Interface edits in a minibinder against a DUF2190 family protein

The target was a DUF2190 family protein from Pseudomonadota, possibly a single domain of it.

Target sequence: MKNYLQKGESVTIVAPHAVASGGMVVSGLLAGVAGHDAEQGTPVEAHLQGCYALAKISAQAWTVGQPIYVNATSRLVTNVPVAGAILIGVSIEAAANPSPTGAVRLNGAIPAAAAT

Starting minibinder, 89 residues: SKLEVTLKAKDLDDFYYEHMVANLRKDLGVEVTSVDDKNREVTAIISFEQFEEFMTFSEIIYKDMGLAKDWEEQKKDFEKIREEVKAAQ

Folding the sequences together gives this model.
């Protein structure tokens, strides 16, 4: 198959910002989890599917099944559709208010639009 | 009982301000009657118990933004409103 590139569970992109392994990579509507550390302007493997413990807005309680968003500026996950945020998946565990991380199942889909 | 108050959140950027408003509505169940994003103001009908929780979470929000010093000034403004809410109880 001449036009097959890869499985698509992860993609390699030019890092739009510096990122540590396990941090969110956000480029336009593409959001994923960095598989390794990367400097801005270098290749990074972004994982688009799977369940991850991600850095979240601290003063926010979660329940299971809430929609989870990220924006390119903060790169913190939230259950609130703040301006410019994109839907990336759903919560899979409760989280206390406050708490530093939340468990998210990434939807692996291209979001229809950023929240407004 | 509850009192309608206007809370002004000085120094918060858009992301943290939006989360402070969401904390009032979603986490604390407070009735927000108006939002003035330009002036960083939110008007809410709030009980004393809800206000105590609001104070706790606002401190966390300010400190998460690296504004611990600014929180000390903001806290003074909120404490004046806290006394009004307590008196209306």

The site lay on the target's loops. Binder helix 1 covered a largely nonpolar patch around target Ile57, Leu76, Val80 and Val82, while helix 2 met target Ala59, Asn97 and Pro98. The structures were modeled, so every effect on binding was a prediction, not a measurement. Each mutant was made from the working design, the best binder up to that point, and compared with it.

1. The binder edits were Phe15 to Ser, His19 to Leu and Ala22 to Phe, all in helix 1. Phe15 had rested against target Ile57, Asn71, Ser74, Leu76 and Val82, His19 had hydrogen-bonded to target Thr78, and Ala22 had met target Val80. Together the edits lowered predicted affinity sharply. No reliable pose emerged, perhaps because two rings were lost and a small side chain became bulky.

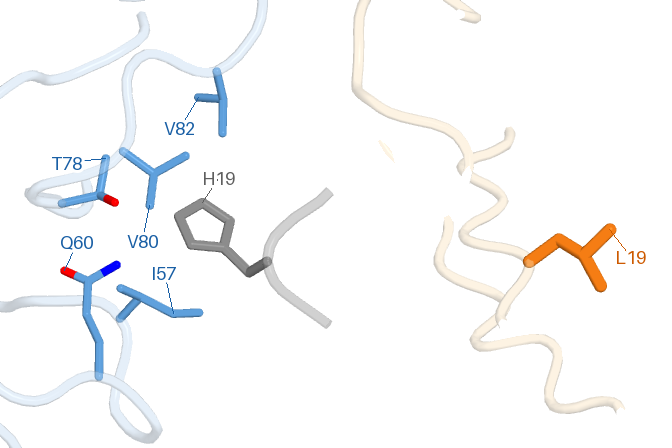
His19 to Leu overlaid on the earlier pose, with the old side chain gray, the new one orange, and target Ile57, Gln60, Thr78, Val80 and Val82 blue. In every panel, a dashed line is a polar contact in that particular model; the text follows the consensus of the predictions, so the two can differ.

2. This mutant combined Asn23 to Thr, Lys26 to Asp and Phe57 to Met. In helix 1, Asn23 had grazed target Ala59 and Asn97, and Lys26 had hydrogen-bonded to target Asn79. Phe57, in helix 2, had leaned on target Asn97. The change hurt predicted binding badly. The binder's placement became uncertain, and no single edit could be blamed.

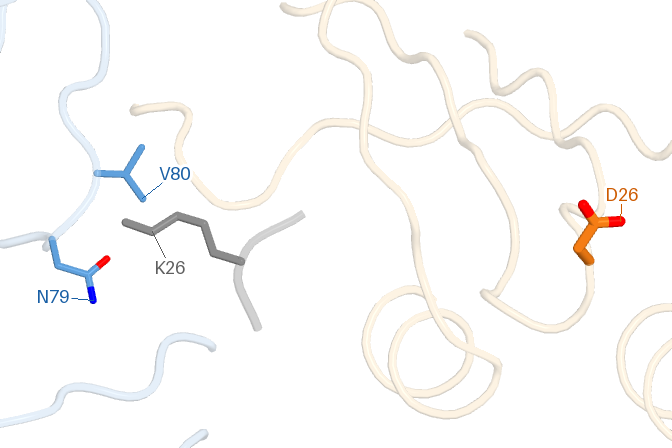
Lys26 to Asp overlaid on the earlier pose, near target Asn79 and Val80.

3. Next came Tyr16 to Trp, Glu18 to Val and Ile60 to Thr. Tyr16 had touched target Ile57, and Glu18 had lain against target Val82 while hydrogen-bonding to the target's Ala83 backbone. Ile60, in helix 2, had covered target Ala59 and Pro98. The predicted effect was to weaken binding greatly. No dependable complex formed. A larger ring at 16 or a smaller, polar residue at 60 may have spoiled the nonpolar fit.

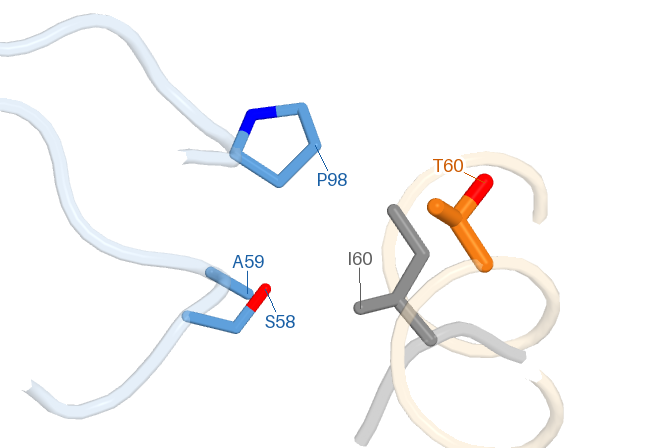
Ile60 to Thr overlaid on the earlier pose, near target Ser58, Ala59 and Pro98.

4. The edits were Phe15 to Tyr, Glu18 to Leu and Asp64 to Asn. Phe15 and Glu18 had shared target Val82, while Asp64 in helix 2 had just reached target Ser58. With these in place, predicted binding was much weaker than for the working design. The pose was unresolved. Burying a tyrosine hydroxyl can be costly, though that edit was not isolated.

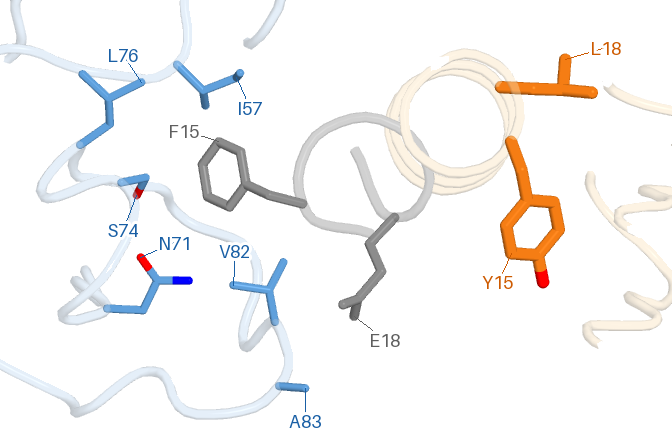
Phe15 to Tyr and Glu18 to Leu overlaid on the earlier pose, near target Ile57, Leu76, Val82 and Ala83.

5. Phe15 to Leu was made alone, replacing the ring set among target Ile57, Asn71, Ser74, Leu76 and Val82. Where this edit was made, predicted affinity fell steeply, and the binder had no trustworthy placement. Since leucine is also hydrophobic, the patch probably needed the ring's reach and flat face.

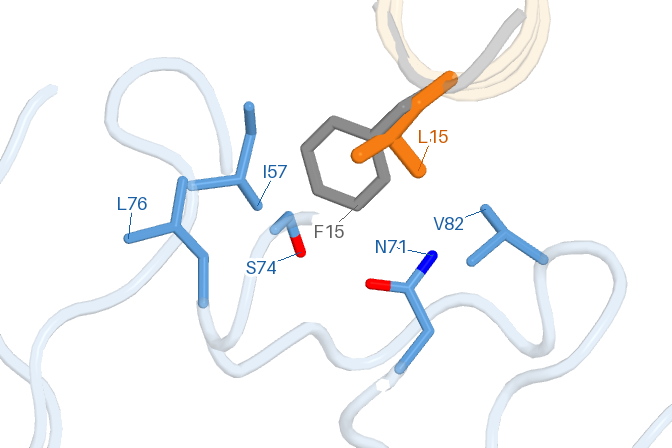
Phe15 to Leu overlaid on the earlier pose, near target Ile57, Asn71, Ser74, Leu76 and Val82.

6. Lys26 to Glu, Phe57 to Tyr and Asp64 to Ala altered residues that had met target Asn79, Asn97 and Ser58, respectively. Modeling suggested that they loosened binding considerably versus the working design. Without a credible pose, the charge reversal, added hydroxyl and shortened side chain could not be judged separately.

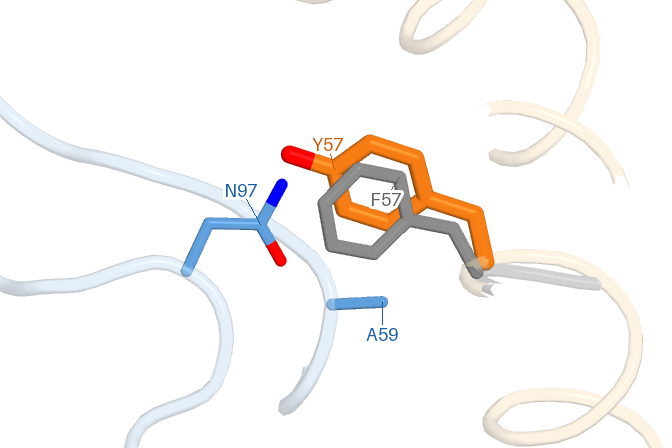
Phe57 to Tyr overlaid on the earlier pose, near target Ala59 and Asn97.

7. Asp27 to Leu changed a helix 1 residue that had only brushed target Ala59, Gln60, Ala61 and Asn97. This edit lowered predicted affinity drastically and left no settled pose. Those light contacts hardly explained the loss, but a branched hydrocarbon may have fitted poorly beside the loops' backbone and amide groups.

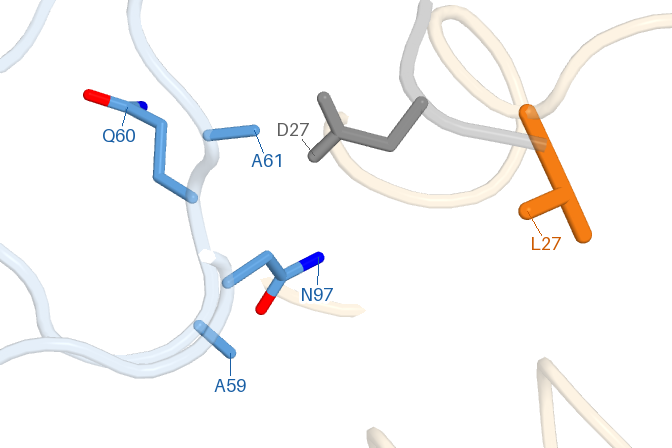
Asp27 to Leu overlaid on the earlier pose, near target Ala59, Gln60, Ala61 and Asn97.

8. This mutant carried Glu18 to Val, Ala22 to Arg and Ile61 to Thr. Glu18 had engaged target Val82 and Ala83, Ala22 had sat against target Val80, and Ile61 in helix 2 had skimmed target Ala59. The change hurt predicted binding severely. New contacts could not be assigned, though arginine, like phenylalanine earlier, may have been too large for position 22.

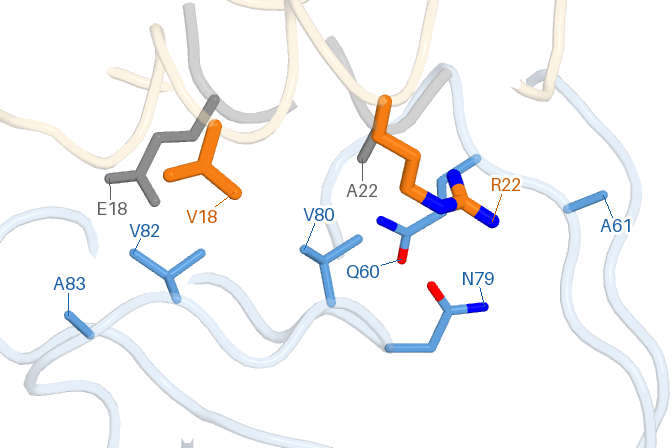
Ala22 to Arg and Glu18 to Val, near target Asn79, Val80, Val82 and Ala83.

9. His19 to Leu, Asn23 to Leu and Asp27 to Val made helix 1 more hydrophobic. His19 had nestled among target Ile57, Val80 and Val82 while bonding to target Thr78, and the other two had lightly touched target Ala59 and Asn97. What the edits did to predicted binding was weaken it greatly. No clear pose remained. Leucine could not supply histidine's hydrogen bond, and a nonpolar residue at 27 may again have contributed.

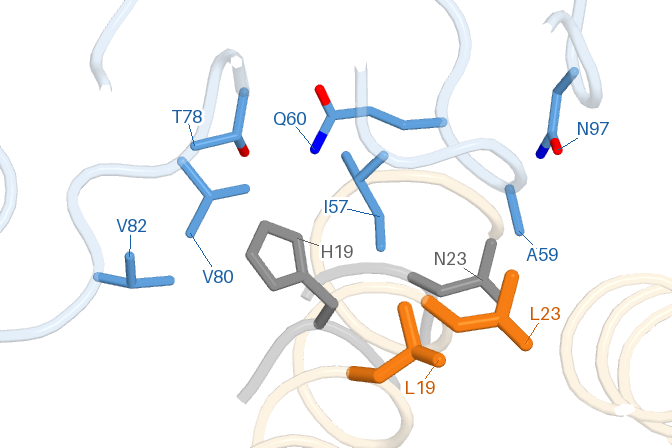
His19 to Leu and Asn23 to Leu overlaid on the earlier pose, near target Ile57, Ala59, Thr78 and Asn97.

10. The edits were Glu18 to Leu, Ile60 to His and Ile61 to Phe. Glu18 had bonded to target Ala83, Ile60 had covered target Ala59 and Pro98, and Ile61 had grazed that same alanine. With these in place, computed binding was far weaker than for the working design. The arrangement was uncertain, but two rings might have crowded helix 2 against the loops.

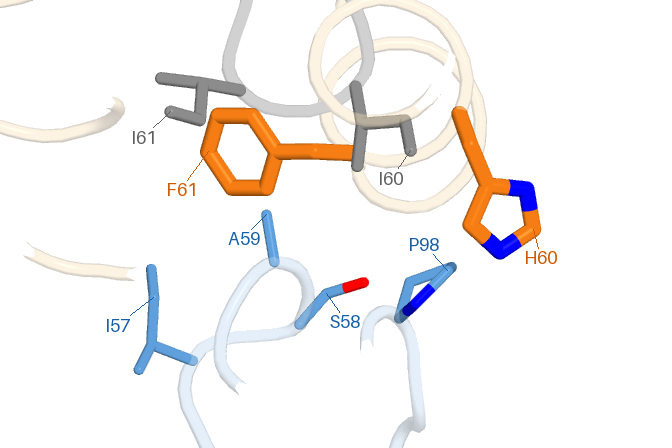
Ile60 to His and Ile61 to Phe overlaid on the earlier pose, near target Ile57, Ser58, Ala59 and Pro98.

11. Asp64 to Glu lengthened a side chain that had scarcely reached target Ser58. Where this edit was made, predicted affinity climbed. Glu64 lay against target Ile57 and Ser58 and hydrogen-bonded to the latter's backbone. The extra methylene probably brought the same charge within bonding distance. This mutant became the working design.

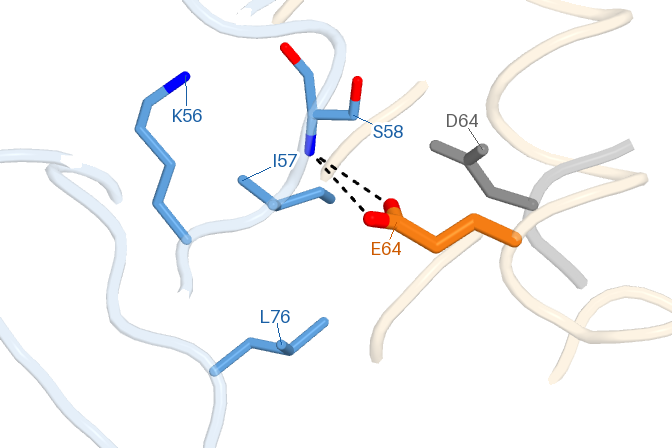
Asp64 to Glu, near target Lys56, Ile57, Ser58 and Leu76.

12. Helix 2 received Glu53 to Lys, Phe57 to Asp and Ile61 to Leu. Glu53 had made no lasting contact, Phe57 had rested on target Ala59 and Asn97, and Ile61 on target Ala59. The modeled complex suggested that the edits tightened binding substantially. Asp57 hydrogen-bonded to target Asn97, both Asp57 and Leu61 met target Ala59, and Lys53 brushed target Asn97 and Pro98. Binder Asp27 gained contact with target Gln60, while Phe15 lost target Leu76. A polar partner for the target's asparagine plausibly helped, although no edit was isolated. All three were carried forward.

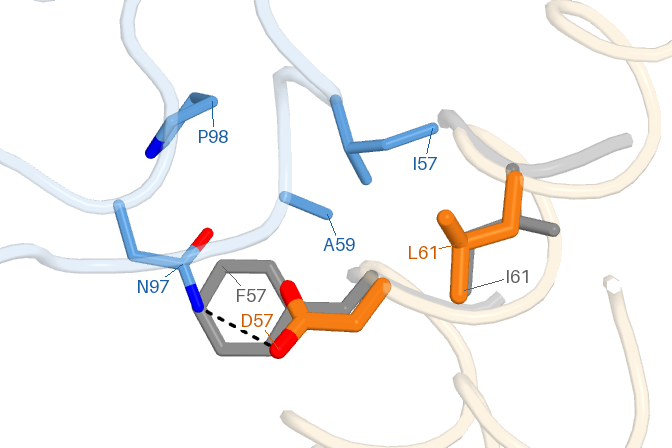
Phe57 to Asp and Ile61 to Leu, near target Ile57, Ala59, Asn97 and Pro98.

13. Lys26 to Tyr replaced the residue bonded to both backbone and side chain of target Asn79. The edit kept predicted affinity essentially unchanged and was not retained. Tyr26 made no stable contact, Phe15 traded target Asn71 for Leu76, and Asp27 lost target Gln60. The lysine's hydrogen bonds apparently added little, perhaps because water could replace them.

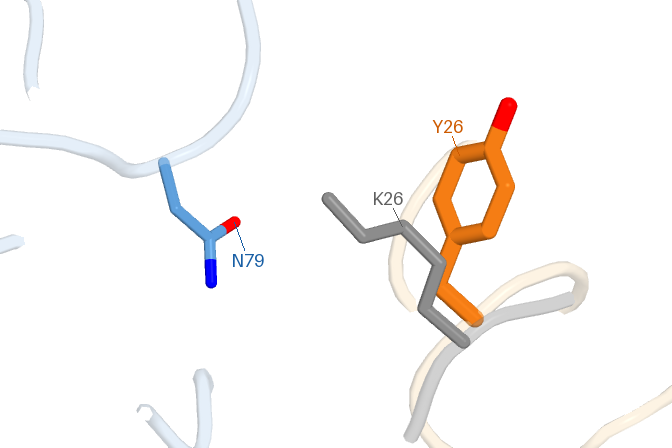
Lys26 to Tyr, near target Asn79.

14. This mutant combined Asn23 to Ile, Lys26 to Asn and Asp57 to Ser. Asn23 had skimmed target Ala59 and Asn97, Asp57 had engaged both more closely, and Lys26 had bonded to target Asn79. The change hurt predicted binding badly. Ser57 kept the bond to target Asn97 but lost target Ala59, which Ile23 only grazed, and Asn26 had no steady partner. Binder Phe15 and Asp27 lost target Asn71 and Gln60, respectively. Given the previous mutant, positions 23 and 57 seemed the likelier causes.

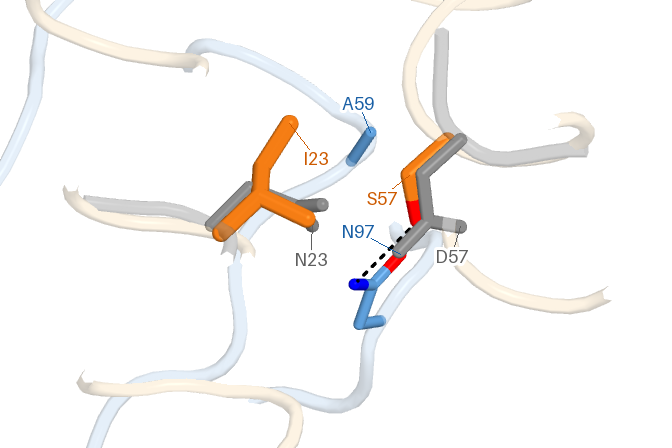
Asp57 to Ser and Asn23 to Ile, near target Ala59 and Asn97.

15. Lys26 to Asn came with Glu31 to Thr in strand 2 and Asp77 to Glu in helix 3. Only Lys26 had held a steady contact, with target Asn79. With these in place, predicted binding was stronger than for the working design, and all three were kept. Asn26 merely brushed target Val80 and the others stayed off the interface, so the contacts did not explain the gain.

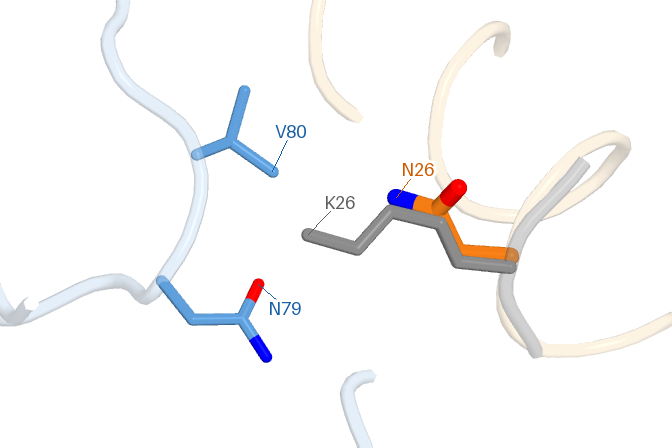
Lys26 to Asn, near target Asn79 and Val80.

16. The edits were Lys2 to Pro, Glu18 to Val and Ile60 to Met. Lys2 had sat in a loop off the interface, Glu18 against target Val82 and Ala83, and Ile60 against target Ala59 and Pro98. Where these were made, predicted affinity dropped. Val18 kept target Val82 but lost the backbone bond, Met60 held only target Pro98, and binder His19 lost target Val82. Poorer packing by flexible methionine was one possible cause.

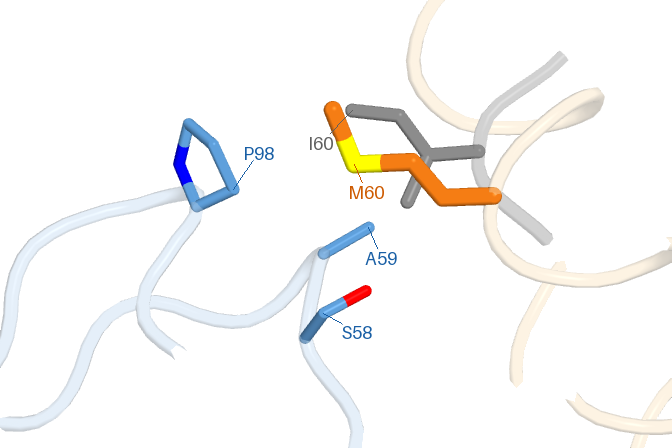
Ile60 to Met, near target Ser58, Ala59 and Pro98.

17. Glu18 to Val came with Asp37 to Thr and Asp57 to Asn. Glu18 had bonded to target Ala83 and Asp57 to target Asn97, while Asp37 had lain in a loop off the interface. The modeled complex suggested little change in binding, and the working design stood. Asn57 preserved the aspartate's contacts, implying that charge there was not essential. Val18 lacked the backbone bond and His19 again lost target Val82, but a new bond from binder Asn23 to the target's Ala59 backbone may have compensated.

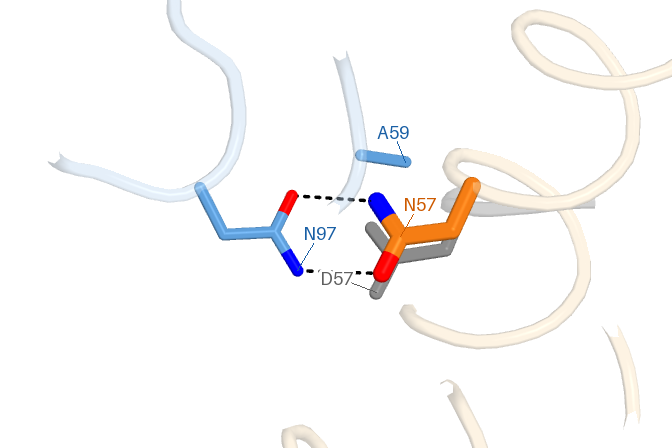
Asp57 to Asn, near target Ala59 and Asn97.

The best design was mutant 15, predicted to bind far better than the start. It carried Lys26 to Asn, Glu31 to Thr, Glu53 to Lys, Phe57 to Asp, Ile61 to Leu, Asp64 to Glu and Asp77 to Glu.

Final sequence: SKLEVTLKAKDLDDFYYEHMVANLRNDLGVTVTSVDDKNREVTAIISFEQFEKFMTDSEILYKEMGLAKDWEEQKKEFEKIREEVKAAQ

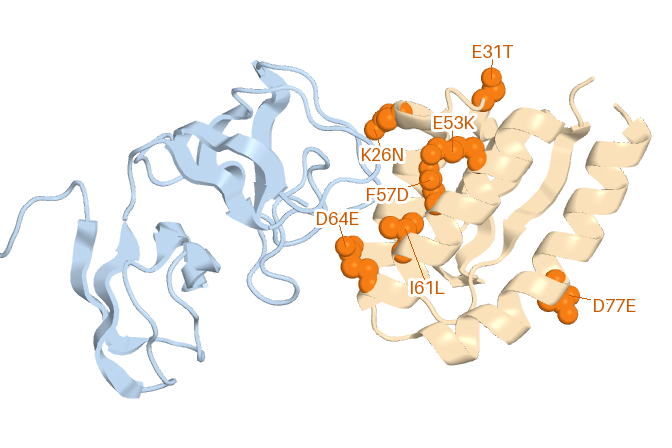
The final complex, with the target pale blue, the binder pale orange and side chains that differ from the start as orange spheres.

On binder helix 1, the predictions favored Phe15, Tyr16 and His19 over the target's nonpolar patch, with the histidine bonding to target Thr78 and a small Ala22 against target Val80. They also favored keeping Asp27, which in the final model bonded to target Asn97 and the target's Ala61 backbone. The hydrogen bonds of binder Glu18 and Lys26 appeared more dispensable.

On helix 2, they favored Asp or Asn at 57 to bond with target Asn97, aliphatic Ile60 and Leu61 around target Ala59, and Glu64 to reach the target's Ser58 backbone. The clearest things to avoid were leucine at 15 or 27. Bulk at 22, nonpolar residues at 19 or 23, and replacements for Ile60 were also disfavored, though only in combination with other edits.